# Minibinder variants against an MD-2-related lipid-recognition protein

The binder covered a surface formed by helices, a pair of strands and neighbouring loops on the MD-2-related lipid-recognition domain-containing protein from Pteriomorphia. All structures and binding outcomes here came from computational prediction, and none was measured.

Target sequence: MYRVICIVLMIAFASAQSKLYYEEKERDTIDDETEALMKLLTLNAVPERYRPLQYFQKIGMDIGGRVKSFSWSKCGGSLAEITDMAVTPDPIALPGTLHIQAKGNISATSIDSPLPATLEIKKKAAGVWIKIPCVGDFGSCSYDDFCEILDSVGDCPDPIVSSGLGCNCPFKKGTYNVPSVDIDIPYGFPSGDYNITGTLHYQNQLAACLNLMLTIS

Starting design, a helical minibinder of 70 residues: SEPELESLFNRFEELVKNGASILEIIQIIKDVLKAARDAGSPDEDVEFIYFALFFEFAGSPSGKEQLANQ

Here is the predicted structure of the unmutated complex.
């Protein structure tokens, strides 16, 4: 389940982040965040107009297009277990398409709404892990109900349907083998080391936790 | 990972959570940036740290309220 939930989480998260990225890029007017940044001009280090990629390019950060390494691990969760996961190609090119496959078990009878989720994205800087903040639902965000995110992703990929898992709550007890699913990532990220943690909670219990470690160059 | 730097990050998080004033937030951000520079961090890392702390404050409930009133 948490391997399968984590595949669905990764797909839904990537799609949601991609959607938020495009929406933010199209919002080319002064908004509250930009105005707040202008009011803090006493620091003189932050540009007037915020966009993740444009900001990083403006301050001269190297934008990487390749994932050099990738690893994953379970970080908790009592309702499912991931037994295998693979992400290709290796190295992963960004922007580009990821191919993700996984196997897992759901031990809870069902997992349903409300399904609170958190995403924590950290990048290594100055020898420490720095949390990338939640801005416009991009970054280290909390979500009231992962089931609603899944409803917004659109058509369920055929491999998820054929595995019997599906893309919408509820998710049922079982053992699942999800063959390769394609995820489009429409942007690159600043080069460096990333530590990404996703969680799902169900009925005030940690249902699943997945940690991803990767390096972009 | 510098213990001093990690301690300052923890203090930043506490200040944001407790609704500290913009002036207190600016001061702790400056303290973090100074500690990072003193540890020999490249300018790119210092800029990234600034971005991360500023937007965490600006996106917080207290930060949104205080910045809207400026």

Each round applied changes to the parent, meaning the best design so far, and compared the result with it.

Round 1. Against the target, the F48→H/F57→L form was predicted to perform far worse than the parent. Binder F48, on helix 3, had rested among target F56, M61, K123, A125, I130 and I132, while F57 on the same helix had no steady partner. The variant could not be placed reliably. A polar histidine probably suited that largely hydrophobic patch poorly, although the changes were not separated.

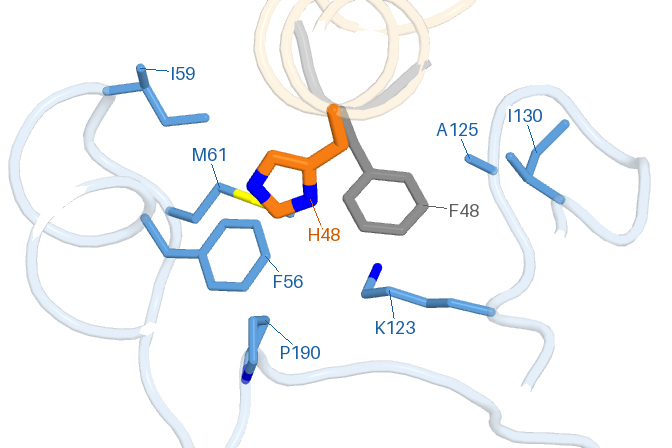
F48→H laid onto the parent's pose near target F56, M61 and I130, with the old side chain gray, the new one orange and target residues blue. Each close-up shows one of several predicted models, with close polar atoms joined by dashes; only those that persist from model to model count as bonds in the text.

Round 2. Calculations indicated that A39→I/F51→L was roughly neutral toward complex formation, and the parent stayed. On helix 2, the new I39 only grazed target A126. On helix 3, leucine kept the contact that F51 had made with target Y55 but lost target F56. The pose shifted, and gains elsewhere, such as binder I26 meeting target L37, may have offset the losses.

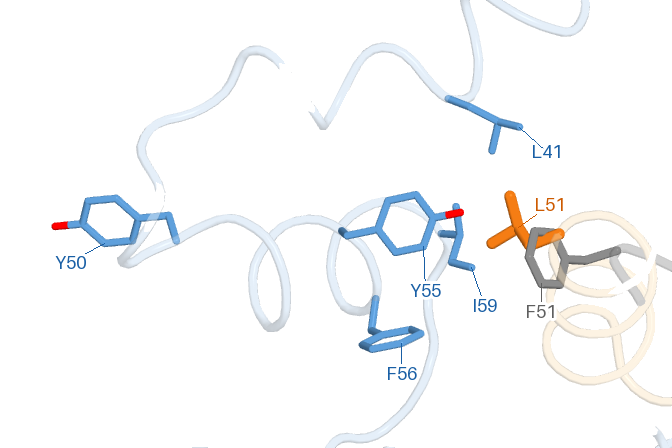
F51→L beside target Y50, Y55 and F56.

Round 3. Once S41→A/F54→V was introduced, the design became a tighter predicted binder and the new parent. Loop residue 41 lay against target A126 both before and after. On helix 3, F54 had touched target L37 and L40, whereas valine touched L37 and L41. A compact aliphatic group may have fitted better among these leucines, but neither change could be credited alone.

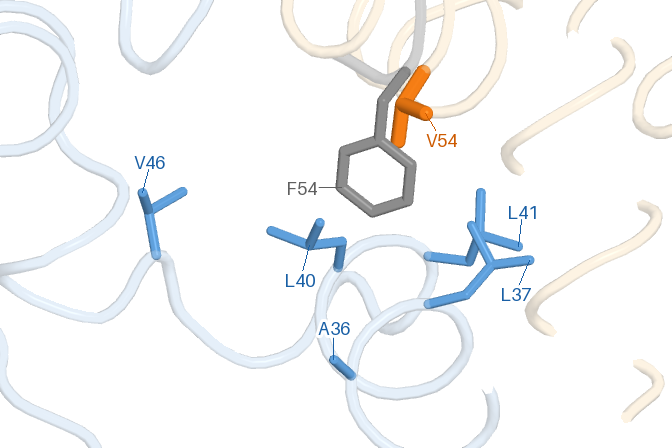
F54→V with target L37, L40 and L41.

Round 4. The predicted affinity for F55→D/E56→F showed a steep decline from the parent. On helix 3, binder F55 had leaned on target P133 and V135, and binder E56 had formed a salt bridge with target K131. No dependable pose emerged for the variant. Putting a charge beside nonpolar residues and removing an ion pair could each have contributed.

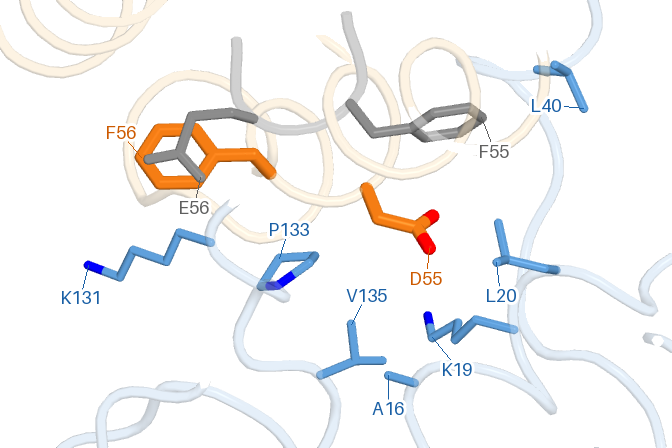
F55→D/E56→F with target K131, P133 and V135.

Round 5. I26→L/E56→M left the modelled hold on the target looser than the parent's. On helix 2, leucine reached target L37, where I26 had lacked a steady contact. Methionine still lay along target K131 but could not pair with its charge, and binder F51 lost target Y55 and P133. These losses may have outweighed the added hydrophobic contact.

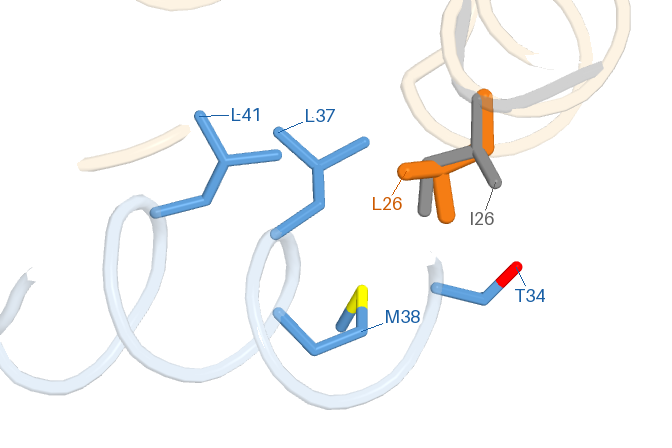
I26→L near target T34, L37, M38 and L41, with the old binder laid onto the new pose.

Round 6. F48→W was, by prediction, likely a large setback. Tryptophan kept target M61, K123 and I132 and reached P190, but gave up F56, A125 and I130. The binder moved, and its F51 left target Y55, F56 and P133. The larger ring apparently could not sit where phenylalanine had, despite also being aromatic.

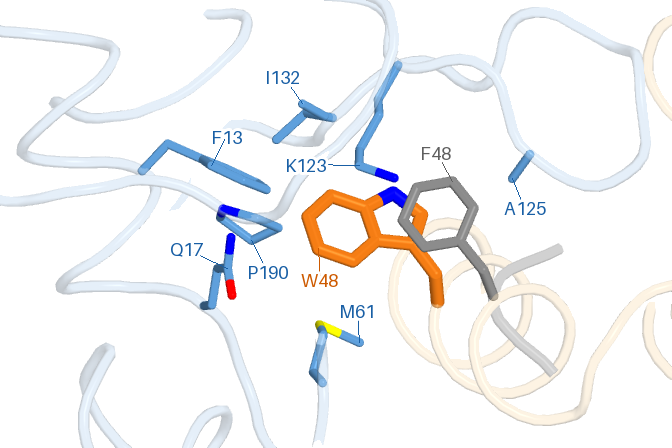
F48→W among target M61, K123, I132 and P190.

Round 7. The F48→M form performed worse against the target than the parent in the calculations. Of phenylalanine's partners, methionine retained only target K123 and I130. The pose again shifted, drawing binder F51 off target F56 and P133. Together with round 6, this suggested that the site depended on the size and shape of a phenyl ring as well as on hydrophobicity.

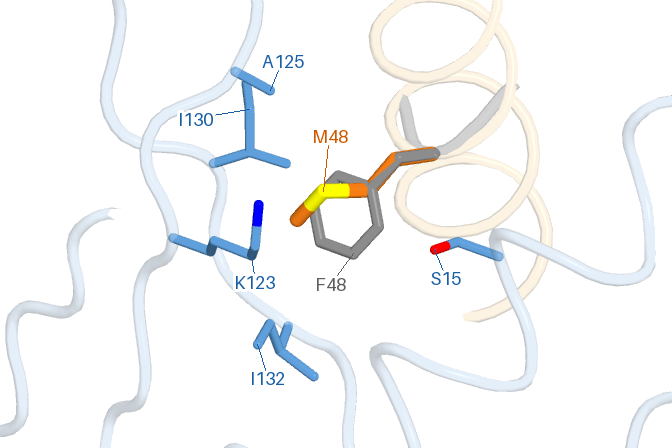
F48→M near target K123, A125, I130 and I132, with the old binder laid onto the new pose.

Round 8. Calculations indicated that I49→W/K64→W strongly disfavored complex formation. Binder I49 on helix 3 had sat against target A125 and I130, while K64 on helix 4 had made no lasting contact. The variant gave no trustworthy placement. Crowding against the target strands at position 49 was a plausible cause, though the other tryptophan could not be excluded.

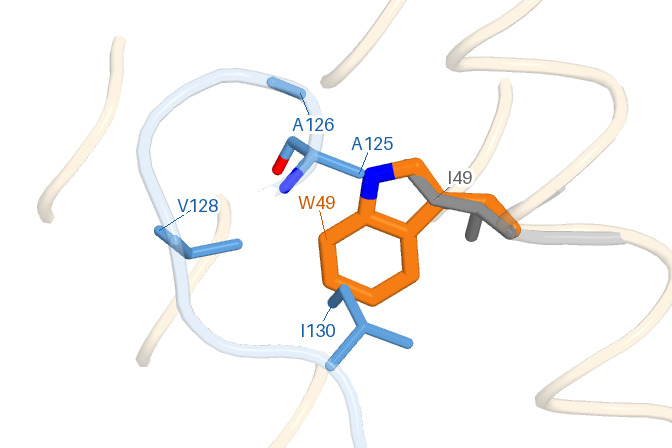
I49→W laid onto the parent's pose beside target A125, V128 and I130.

Round 9. With A41→F/E47→I in place, the design became a much weaker predicted binder. Loop residue A41 had contacted target A126, and E47 on helix 3 had just brushed target Y55 and I59. The new complex was too uncertain to interpret. Either a bulky ring in the loop or the loss of glutamate's polar group might have been responsible.

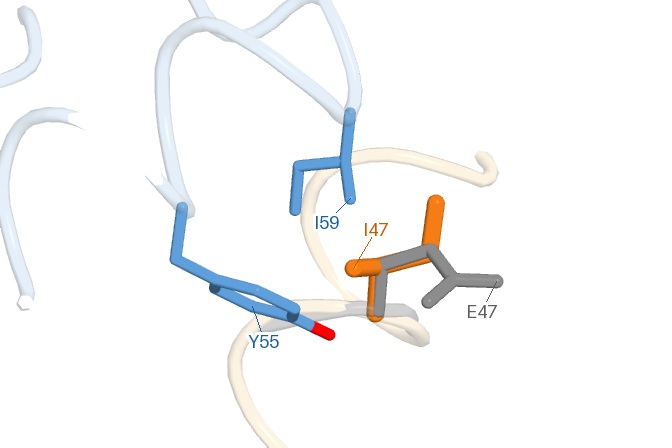
E47→I laid onto the parent's pose next to target Y55 and I59.

Round 10. The computed affinity for E2→V/Y50→K was an improvement over the parent, and both changes were carried forward. On helix 1, E2 had rested on target G127, while valine only skimmed target A126, G127 and V128. On helix 3, binder Y50 had made glancing contact with target Y55; lysine instead lay against target L37 and L40, presumably through its hydrocarbon stem. The pose shifted, bringing helix 2 residues I26, I29 and K30 onto target M38, L37 and E33, respectively. This reseating may have explained the gain, which belonged to the pair.

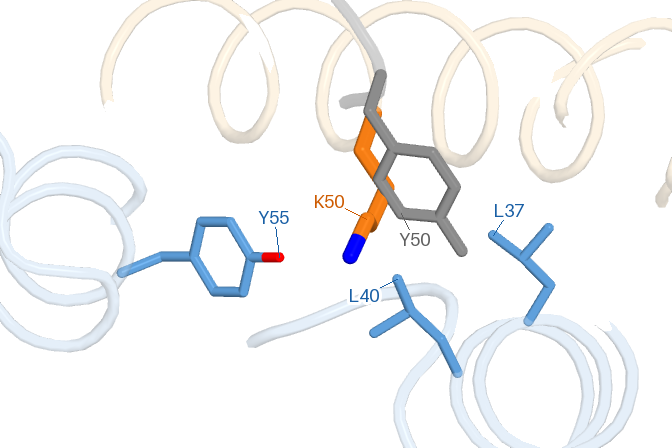
Binder Y50→K with target L37, L40 and Y55.

Round 11. I26→L left the predicted hold about as it was, and the parent was retained. Binder I26 now sat among target T34, L37, M38 and L41, and leucine kept all but T34. This helical surface seemed to accept either isomer. That pointed toward E56→M as the liability in round 5, although the pose had since changed.

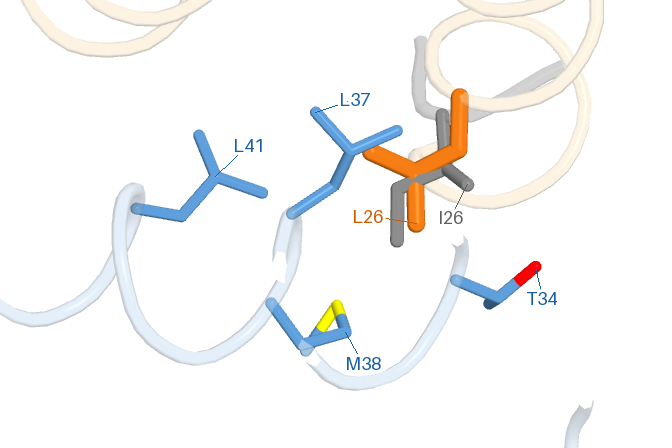
I26→L against target T34, L37, M38 and L41.

Round 12. A52→W/E56→W was likely a major setback for predicted binding. On helix 3, A52 had only lightly met target I130, K131 and P133, whereas W52 pressed on target F56, I132, P133 and F138. Binder W56 touched target K131 and P133 without the former salt bridge. Binder F55 lost target P133, and binder E44 came near the like charge of target D62. The added bulk appeared to disturb more than it supplied.

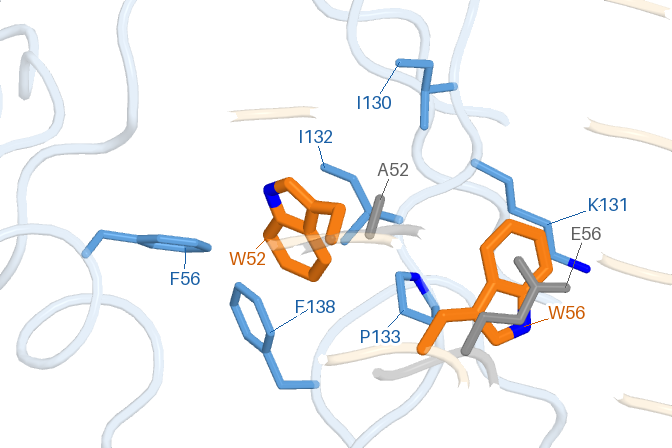
A52→W/E56→W with target F56, K131, P133 and F138.

Round 13. Against the target, the A52→Y form was computed to perform far worse than the parent. Tyrosine turned alanine's marginal contacts with target I130 and K131 into fuller ones, while binder K30 lost target L37. The contacts alone did not explain so large a drop. With round 12, it suggested that position 52 had little room for a large ring.

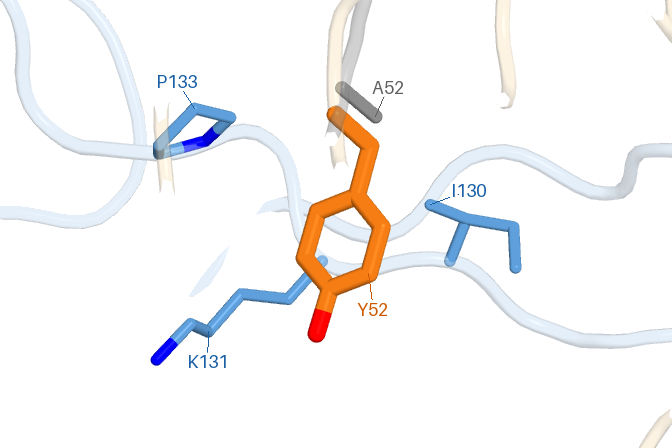
A52→Y beside target I130, K131 and P133.

Round 14. Calculations indicated that F9→Y favored complex formation, and this variant became the parent. On helix 1, F9 had lain against target V128 and I130. Tyrosine kept the I130 contact and added a hydrogen bond to the backbone of target K131. Its hydroxyl probably helped by satisfying an exposed polar group on the strand. Nearby, binder V2 and L5 gained contacts with target G127 and A126, respectively.

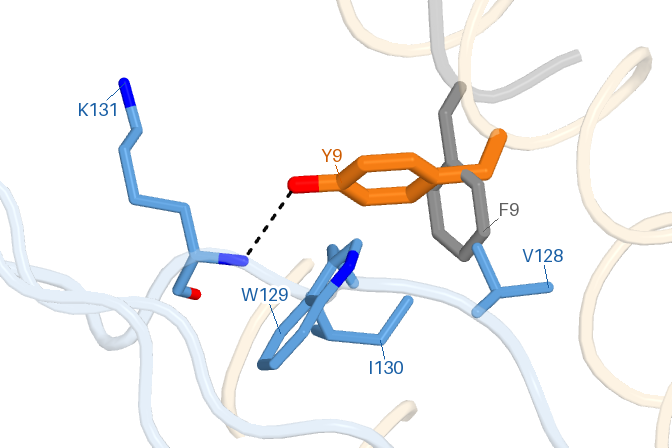
F9→Y alongside target V128, W129, I130 and K131.

Round 15. Once E56→Q was introduced, the design became neither a tighter nor a weaker predicted binder, and the change was not kept. Glutamine stayed against target K131, exchanging the salt bridge for a hydrogen bond to its backbone. The charge therefore seemed dispensable when another polar interaction replaced it.

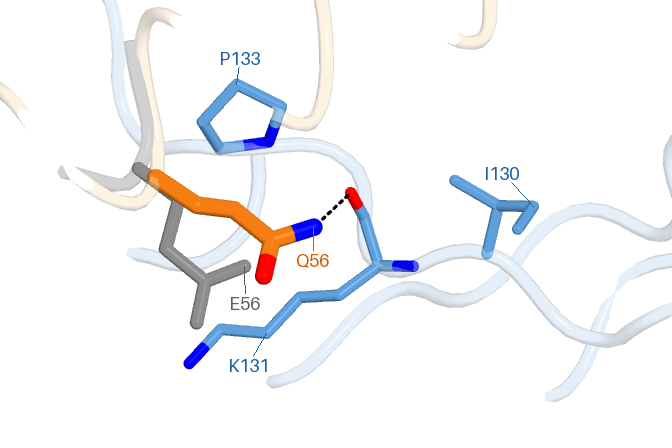
E56→Q near target I130, K131 and P133.

Round 16. The expected affinity for I26→V/V54→I showed no real departure from the parent, which stayed. Binder V26 kept target T34, L37 and M38 but lost L41. Binder I54 added target L37 to valine's contacts with L40 and L41. Trimming one side chain and extending the other apparently left this hydrophobic face similarly covered.

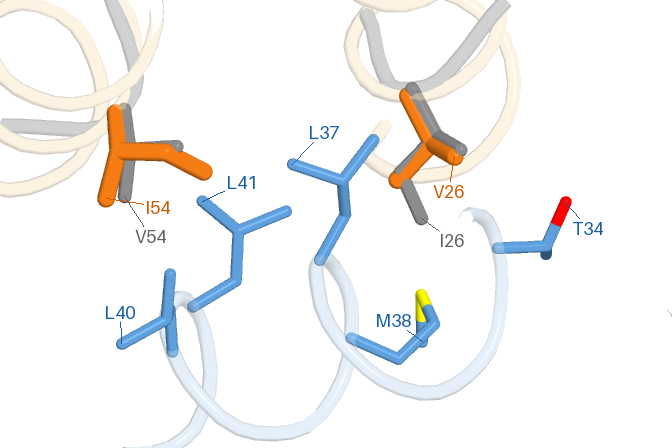
I26→V/V54→I with target T34, L37, M38, L40 and L41.

Round 17. I26→V alone left the modelled hold essentially unchanged and was not adopted. Valine retained target T34 and L37 but lost M38 and L41, while binder I22 picked up target M38, perhaps in compensation. This implied that V54→I had also been close to neutral in round 16.

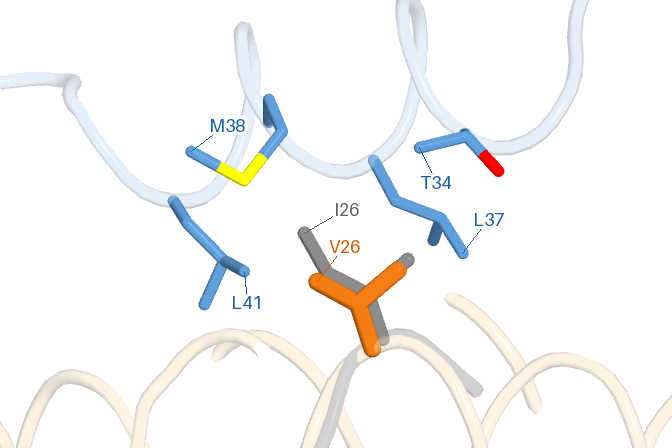
I26→V facing target T34, L37, M38 and L41.

The best design overall came from round 14. It carried E2→V/F9→Y/S41→A/Y50→K/F54→V and was predicted to bind far better than the start, with a confidently modelled interface.

Final sequence: SVPELESLYNRFEELVKNGASILEIIQIIKDVLKAARDAGAPDEDVEFIKFALVFEFAGSPSGKEQLANQ

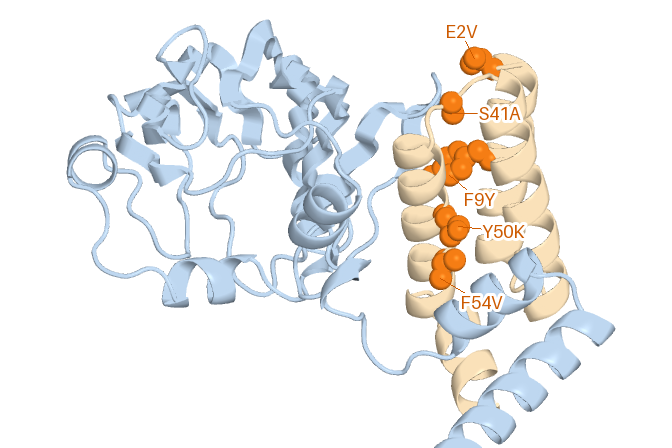
The whole final complex, with the target pale blue, the binder pale orange and side chains that differ from the start as orange spheres.

Against this target, the predictions favored an interface centred on binder helix 3. Phenylalanine suited position 48 best, set among target F56, K123, A125, I130 and I132, with binder I49, F51 and F55 extending the nonpolar contact. Target K131 was best served by polar partners: tyrosine at binder position 9 for its backbone, and glutamate or glutamine at 56. The target helix from T34 to L41 accepted aliphatic side chains, namely isoleucine, leucine or valine at binder position 26 and valine or isoleucine at 54. Binder A41 with V54, and V2 with K50, were favored as pairs, without evidence for their separate shares.

The predictions argued against replacing binder F48 with a larger or more flexible side chain, and against a large ring at 52. Less certainly, because the changes came in pairs, they disfavored bulk at binder positions 41 and 49, isoleucine at 47, histidine at 48, aspartate at 55 and hydrophobic residues at 56.